Engineer: The target is the copper resistance protein NlpE N-terminal domain-containing protein from Larsenimonas.

Target sequence: MLRKQLAGITGAMGIALLAGCASGGLEENSPYDQVQGNYAGVLPCADCSGIDTRLMIENQNDVSGTFTMKSKYLGKGDAKKNDPMVTEGQVMVMKDVGPNQYPIVYQLTGGDGTAVYNLLPLSNGNLQILSRDYTKIPSNTDLTLKRLK

Starting minibinder: QDFLRYFNFSSPQAMRRAALWLEIDLAIGGIKPSSPKGRRIIREVYERVPEKYRKDFERRYRKYLQ

Every structure and binding outcome here is a computed prediction, not a measurement.

Weaker or stronger: the binder with N to D at position 8?

Analyst: Weaker, by prediction. In a binder loop, N8 hydrogen-bonds to the backbone of target D112 and rests against target T114. With aspartate, the binder cannot be placed reliably. A negative charge beside D112 may be repelled.

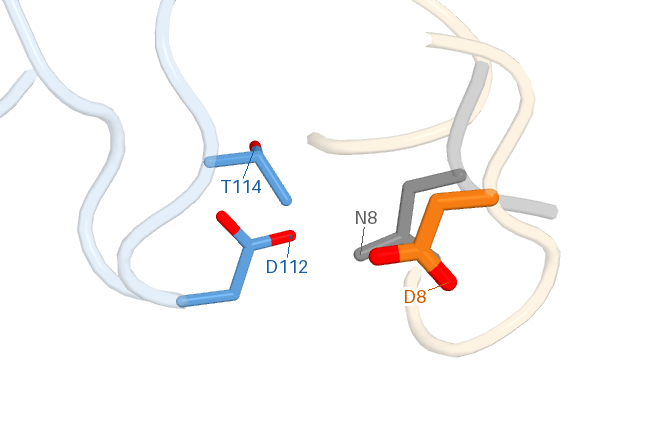
N to D at position 8 near target D112 and T114, with the old side chain gray, the new one orange and target residues blue. The close-ups each come from a single predicted structure, whose polar contacts are dashed; the text follows the consensus of the predictions, so the two can differ.

Engineer: Consider W to Q at position 21. Does it raise, lower, or preserve binding?

Analyst: It raises predicted binding, and this design becomes the reference for later rounds. On the binder's first helix, tryptophan lies against target strand residues V116 and Y117. Glutamine instead hydrogen-bonds to Y117, while binder R17 loses its salt bridge to target D112. The site seems to suit a smaller, neutral polar group.

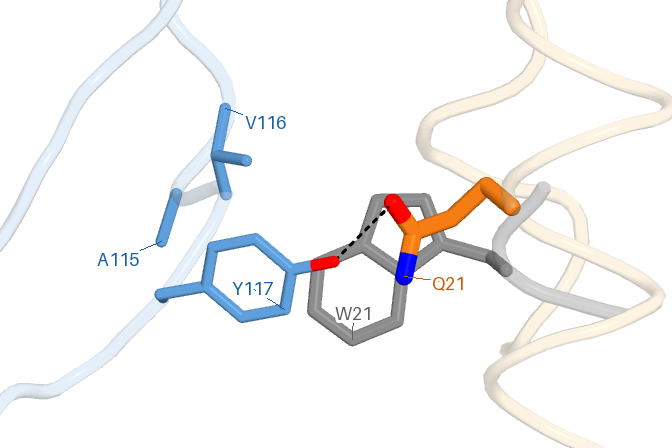
W to Q at position 21, beside target V116 and Y117.

Engineer: Verdict on A to F at position 18?

Analyst: Neutral in the prediction, so alanine stays. Neither residue makes steady target contact from this first-helix position, which probably leaves the ring little to contribute. Binder I28 loses contact with target I137 at no evident cost.

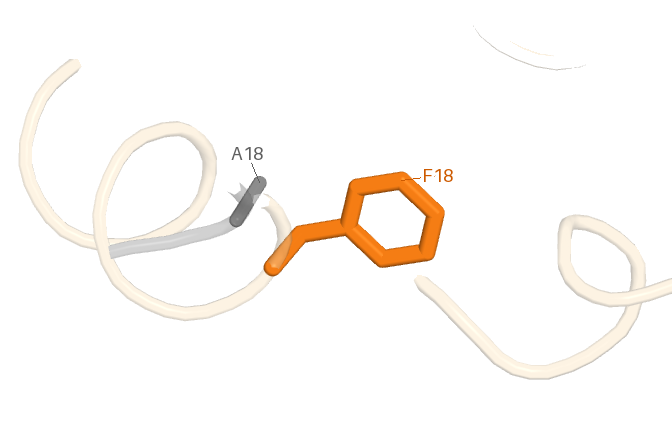
A to F at position 18, with no target residue near enough to draw.

Engineer: Hypothetically, would R to E at position 60 make binding worse or better?

Analyst: Neither, as modelled, and the reference stands. Binder R60, on the third helix, leans on target Y73 and K76, close to the lysine's like charge. Glutamate only grazes K76. Lost packing and relieved repulsion may cancel.

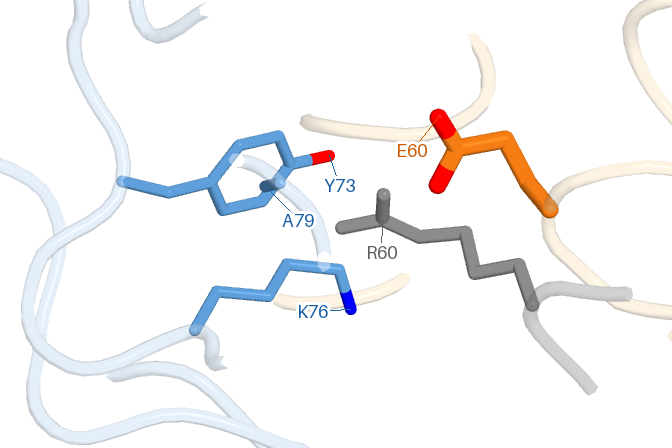
R to E at position 60, near target Y73 and K76.

Engineer: Characterise the effect of E to F at position 23.

Analyst: Very unfavourable: predicted binding suffers greatly. Binder E23, on the first helix, sits against target loop residues C45 and D47. It shares a backbone-to-backbone hydrogen bond with target A46, and also bonds to the backbone of A46 and D47. Phenylalanine gives no dependable pose, plausibly because its bulky ring cannot supply polar side-chain contacts.

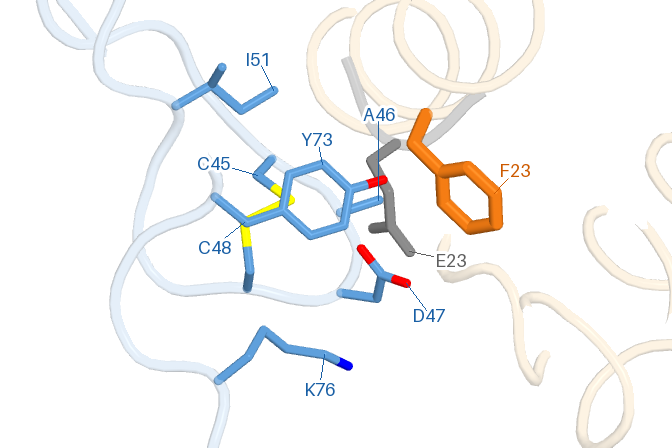
E to F at position 23, with target C45, A46, D47 and Y73.

Engineer: If we introduced R to K at position 17, should we expect improvement?

Analyst: No, expect a steep decline. Binder R17 reaches from the first helix to lie on target M85, and the lysine variant has no trustworthy placement. Charge alone seems insufficient. Arginine's length and flat guanidinium group may matter, though that contact hardly explains so large a loss.

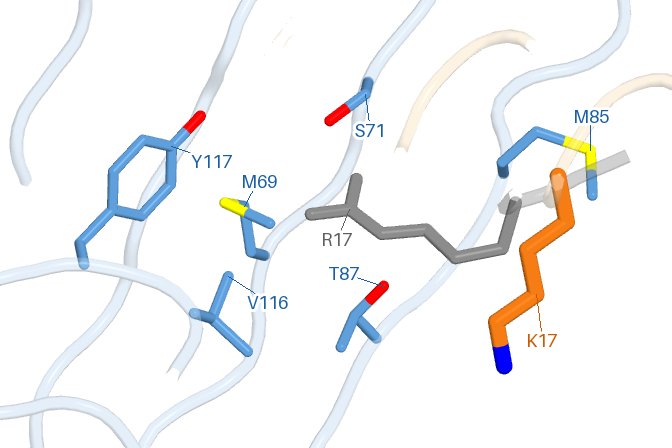
R to K at position 17, near target M85, T87 and V116.

Engineer: Weaker or stronger: the binder with Q to K at position 21?

Analyst: Predicted weaker, so glutamine stays. The hydrogen bond to target Y117 disappears, and lysine merely brushes target V116. Binder R17 regains its salt bridge with target D112 but leaves target M85. Being slimmer than tryptophan is apparently not enough, and the amide itself probably helps.

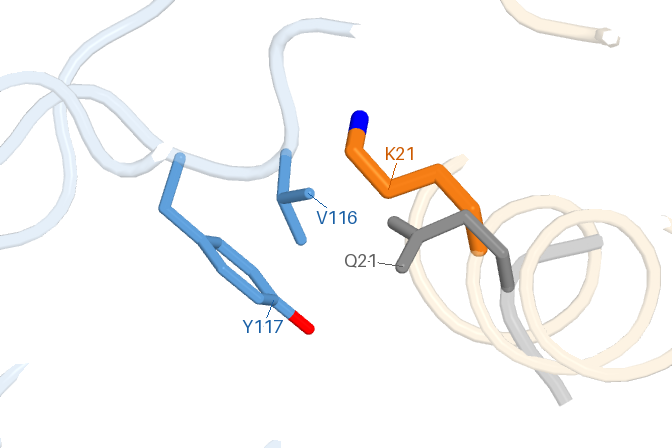
Q to K at position 21, beside target V116 and Y117.

Engineer: Consider I to M at position 24. Does it raise, lower, or preserve binding?

Analyst: It raises computed binding, and the mutation joins the reference. On the first helix, isoleucine touches target L43 and I51. Methionine keeps both and adds target P44 and Y117, suggesting that a longer, flexible chain fills this hydrophobic patch better. Binder S11, Q13 and R17 also gain contacts with target D112, V86 and V116 respectively, while binder L20 loses target S71.

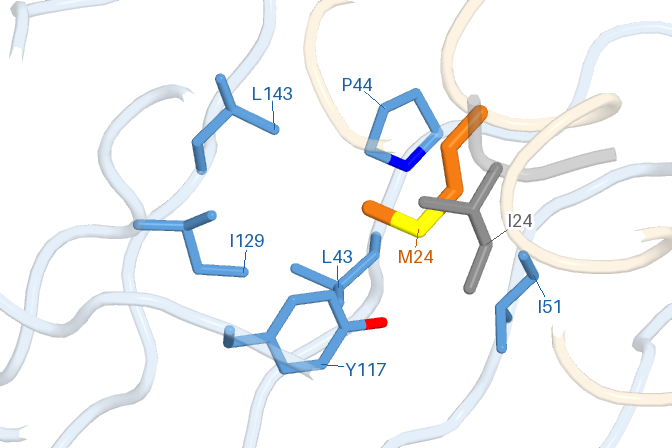
I to M at position 24, among target L43, P44, I51 and Y117.

Engineer: Verdict on L to N at position 20?

Analyst: Severely detrimental, by prediction. Binder L20, a helical turn from M24, covers target strand residues I51 and M85. With asparagine, the binding arrangement becomes uncertain. A short polar amide is probably a poor match for those greasy side chains.

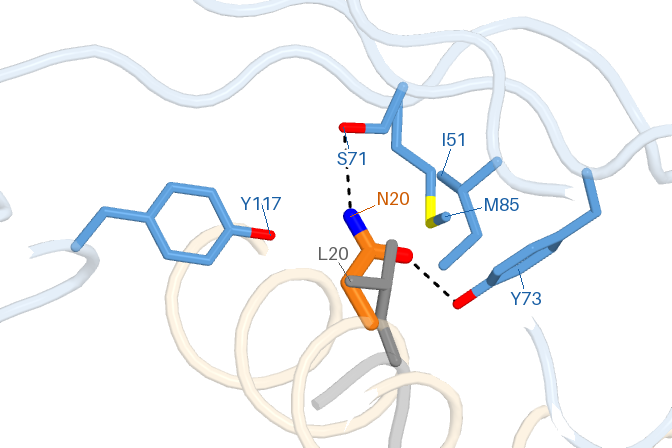
L to N at position 20, near target I51, Y73 and M85.

Engineer: Hypothetically, would D to E at position 2 make binding worse or better?

Analyst: Neither is expected, and aspartate is kept. In the binder's opening loop, D2 scarcely reaches target R132, whereas the longer glutamate forms a salt bridge with it. Losses elsewhere may offset that: binder S11 and R17 give up hydrogen bonds to target D112 and T87, and binder M24 leaves target P44.

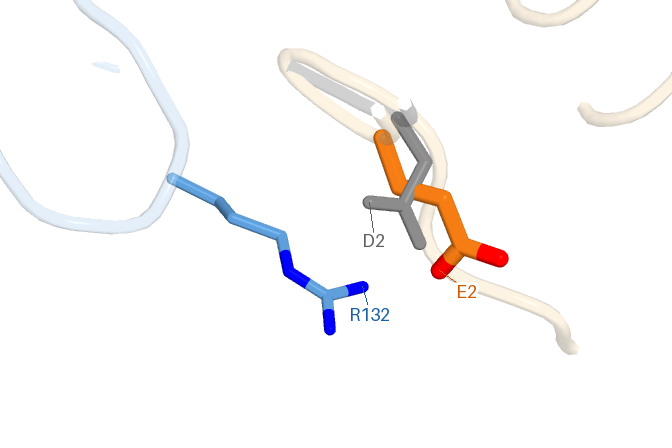
D to E at position 2, beside target R132.

Engineer: Characterise the effect of L to R at position 26.

Analyst: Unfavourable: modelled binding drops sharply. Binder L26, on the first helix, rests on target A46, and arginine leaves no convincing pose. The alanine's methyl group likely suits a nonpolar neighbour better than a long, charged one.

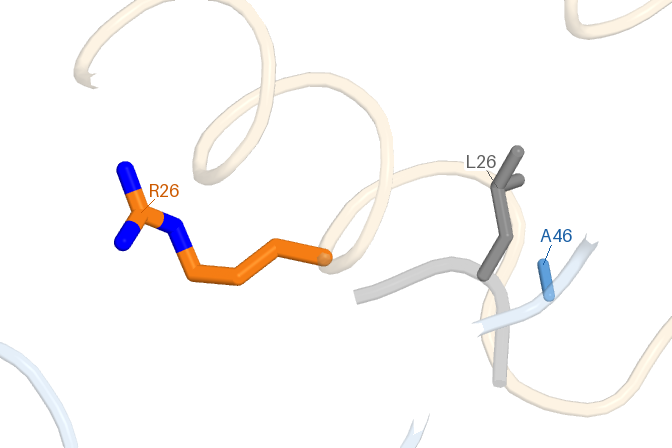
L to R at position 26 near target A46, with the variant laid onto the earlier design's pose.

Engineer: If we introduced I to F at position 28, should we expect improvement?

Analyst: No, expect a large decline. Binder I28, also on the first helix, nestles against target loop residues I137 and L143. Phenylalanine is hydrophobic too, yet the variant cannot be positioned with confidence. The rigid ring may be too large for the space.

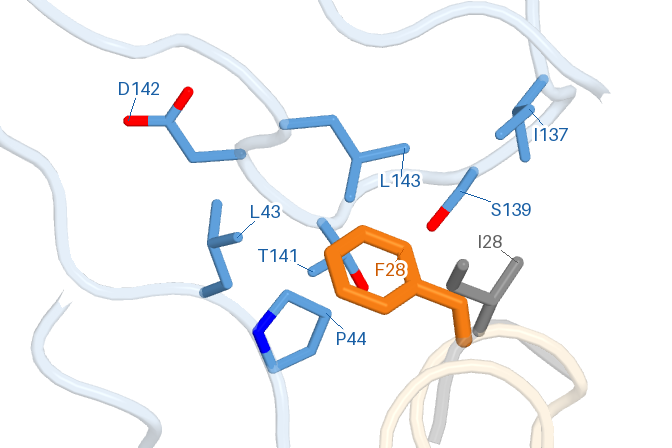
I to F at position 28 near target I137 and L143, with the variant overlaid on the earlier design's pose.

Engineer: Weaker or stronger: the binder with E to Y at position 23?

Analyst: Far weaker in the prediction. In the current reference, binder E23 holds its bonds to target A46 and D47 and also forms a salt bridge with target K80. Tyrosine, like phenylalanine, yields no reliable pose, so a hydroxyl apparently cannot make a ring acceptable here.

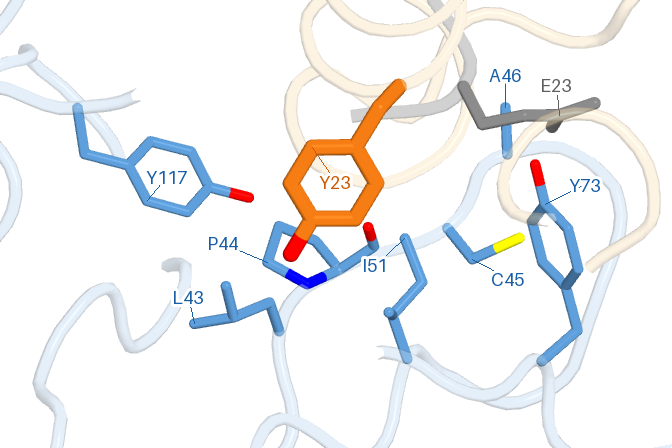
E to Y at position 23 near target C45, A46 and Y73, with the variant laid onto the earlier design's pose.

Engineer: Consider E to Q at position 23. Does it raise, lower, or preserve binding?

Analyst: It raises predicted binding and is carried into the reference. Glutamine keeps the bonds to the target loop's backbone and gives up the salt bridge to target K80. Where glutamate put a like charge beside target D47, the amide hydrogen-bonds to it. Keeping the shape while removing the repulsion probably explains the gain. Binder R60 also gains a salt bridge with D47, binder N8 replaces S11 in bonding to target D112, and binder R17 loses its bond to target T87.

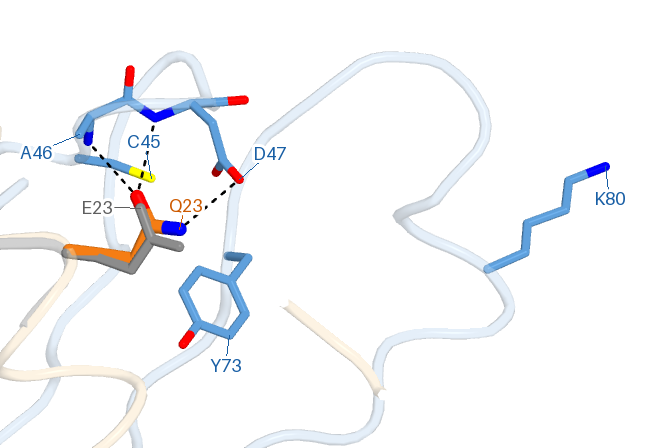
E to Q at position 23, with target A46, D47 and K80.

Engineer: Verdict on R to Q at position 5?

Analyst: Neutral, as computed, so the reference is unchanged. Binder loop residue R5 only skims target R132, and glutamine has no lasting contact. Binder F3 also lets go of target R132 and I137, which suggests that this end contributes little.

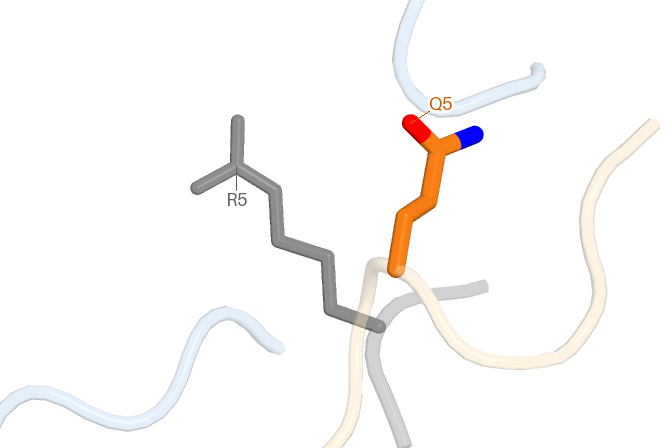
R to Q at position 5, with the old binder laid onto the new pose and no target residue close enough to draw.

Engineer: Hypothetically, would P to M at position 33 make binding worse or better?

Analyst: Much worse, by prediction. Binder loop residue P33 touches target A46, and methionine reaches both A46 and D47. However, binder L20 loses target Y73, and binder F3 loses target R132 and I137. The local contacts don't explain the drop, but proline's rigidity may help shape the loop.

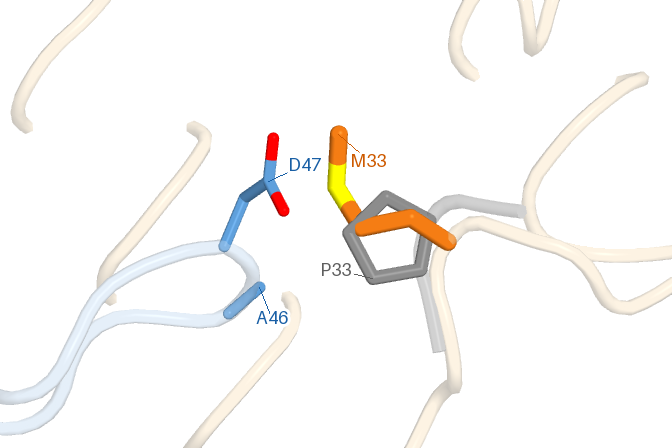
P to M at position 33, beside target A46 and D47.

Engineer: Characterise the effect of R to D at position 5.

Analyst: Neutral: predicted binding is about the same, and arginine stays. Its glancing contact with target R132 goes, and aspartate finds no steady partner despite the complementary charge. Binder F3 again loses contacts, while binder R17 trades target M85 for hydrogen bonds to target S71 and T87.

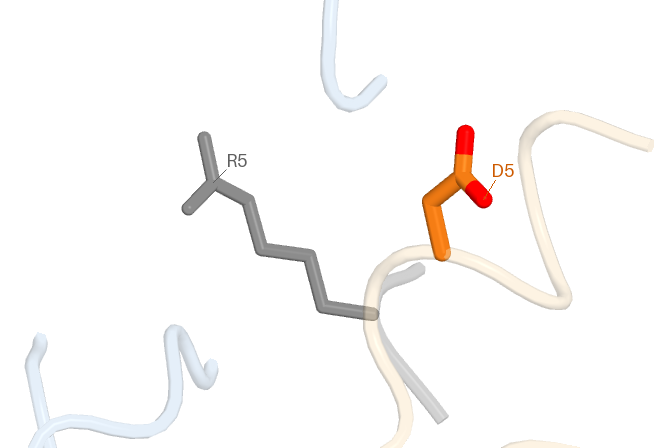
R to D at position 5, with the old binder overlaid on the new pose and no target residue within drawing range.

Engineer: If we introduced Q to R at position 23, should we expect improvement?

Analyst: No, expect a major decline. Arginine forms a salt bridge with target D47 and touches target Y73, but loses glutamine's side-chain bonds to the loop backbone. Binder R60 loses its own bridge to D47, and binder R17 and I28 leave target M85 and I137. As with the rings, close polar fit seems to be what is missing.

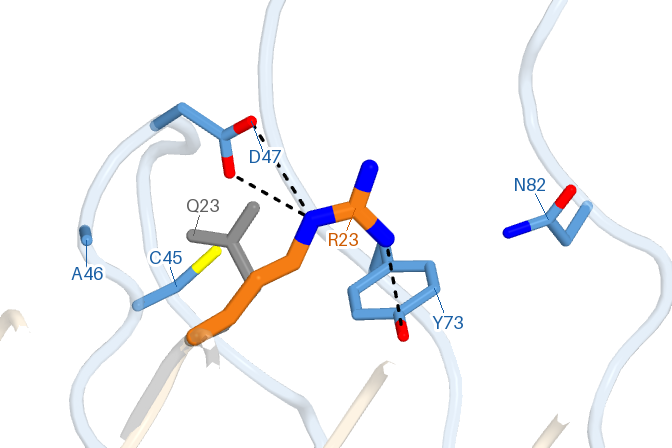
Q to R at position 23, with target A46, D47 and Y73.

Engineer: Weaker or stronger: the binder with F to E at position 3?

Analyst: Neither, as modelled, so phenylalanine remains. Binder loop residue F3 bonds backbone to backbone with target R132 and lies on target I137 and P138. Glutamate holds no steady contact, and binder R17 and Q21 shift their interactions. The contacts of F3 therefore look dispensable.

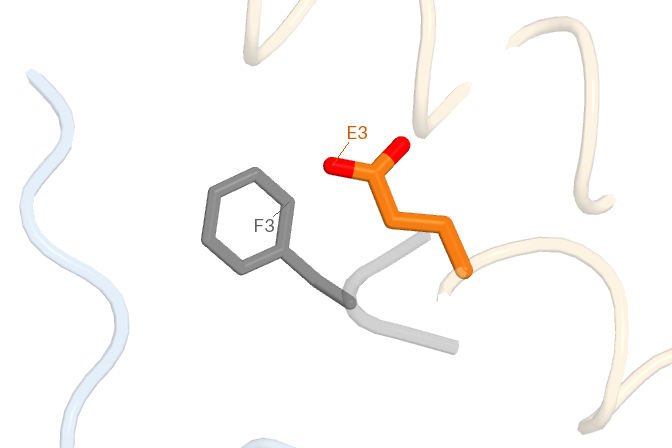
F to E at position 3, with the old binder laid onto the new pose and no target residue near enough to show.

Engineer: Which design comes out best overall?

Analyst: The one carrying W to Q at position 21, I to M at position 24 and E to Q at position 23. It is predicted to bind far better than the start, with a confidently modelled interface.

Its sequence is: QDFLRYFNFSSPQAMRRAALQLQMDLAIGGIKPSSPKGRRIIREVYERVPEKYRKDFERRYRKYLQ

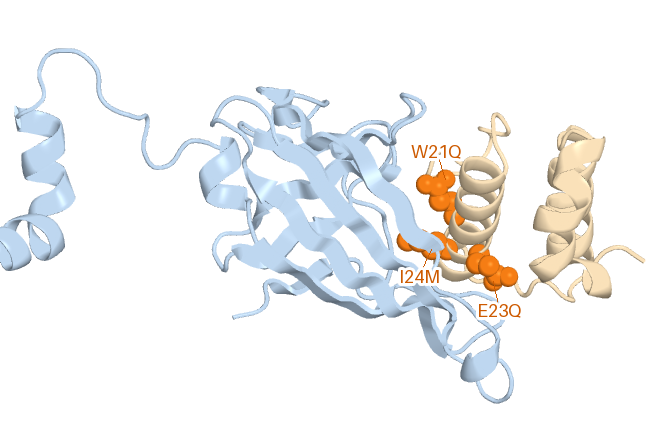
The final complex, with the target pale blue, the binder pale orange and the side chains that differ from the start as orange spheres.

Engineer: What does this target want from a binder?

Analyst: The predictions favor an interface carried by the binder's first helix, with well-fitted nonpolar side chains. Binder L20 covers target I51, Y73 and M85, and binder M24 reaches target L43, I51 and Y117. Binder I28 meets target I137 and L143, while binder L26, A27 and the loop's P33 gather around target A46.

Alongside these, they favor neutral amides: binder Q21 bonds to the backbone of target V116, and binder Q23 to target A46 and D47. Position 17 prefers arginine to lysine, and in the final model it spans target M85, V116 and D112. Binder N8 bonds to target D112 and T114. Binder positions 2, 3, 5, 18 and 60 tolerate the mutations tried, without gain.

The predictions argue against rings or arginine at binder position 23, aspartate at 8, asparagine at 20, tryptophan or lysine at 21, arginine at 26, phenylalanine at 28 and methionine at 33. An added contact or salt bridge is no guarantee of better predicted binding, and shape and hydrogen-bond fit appear to matter more.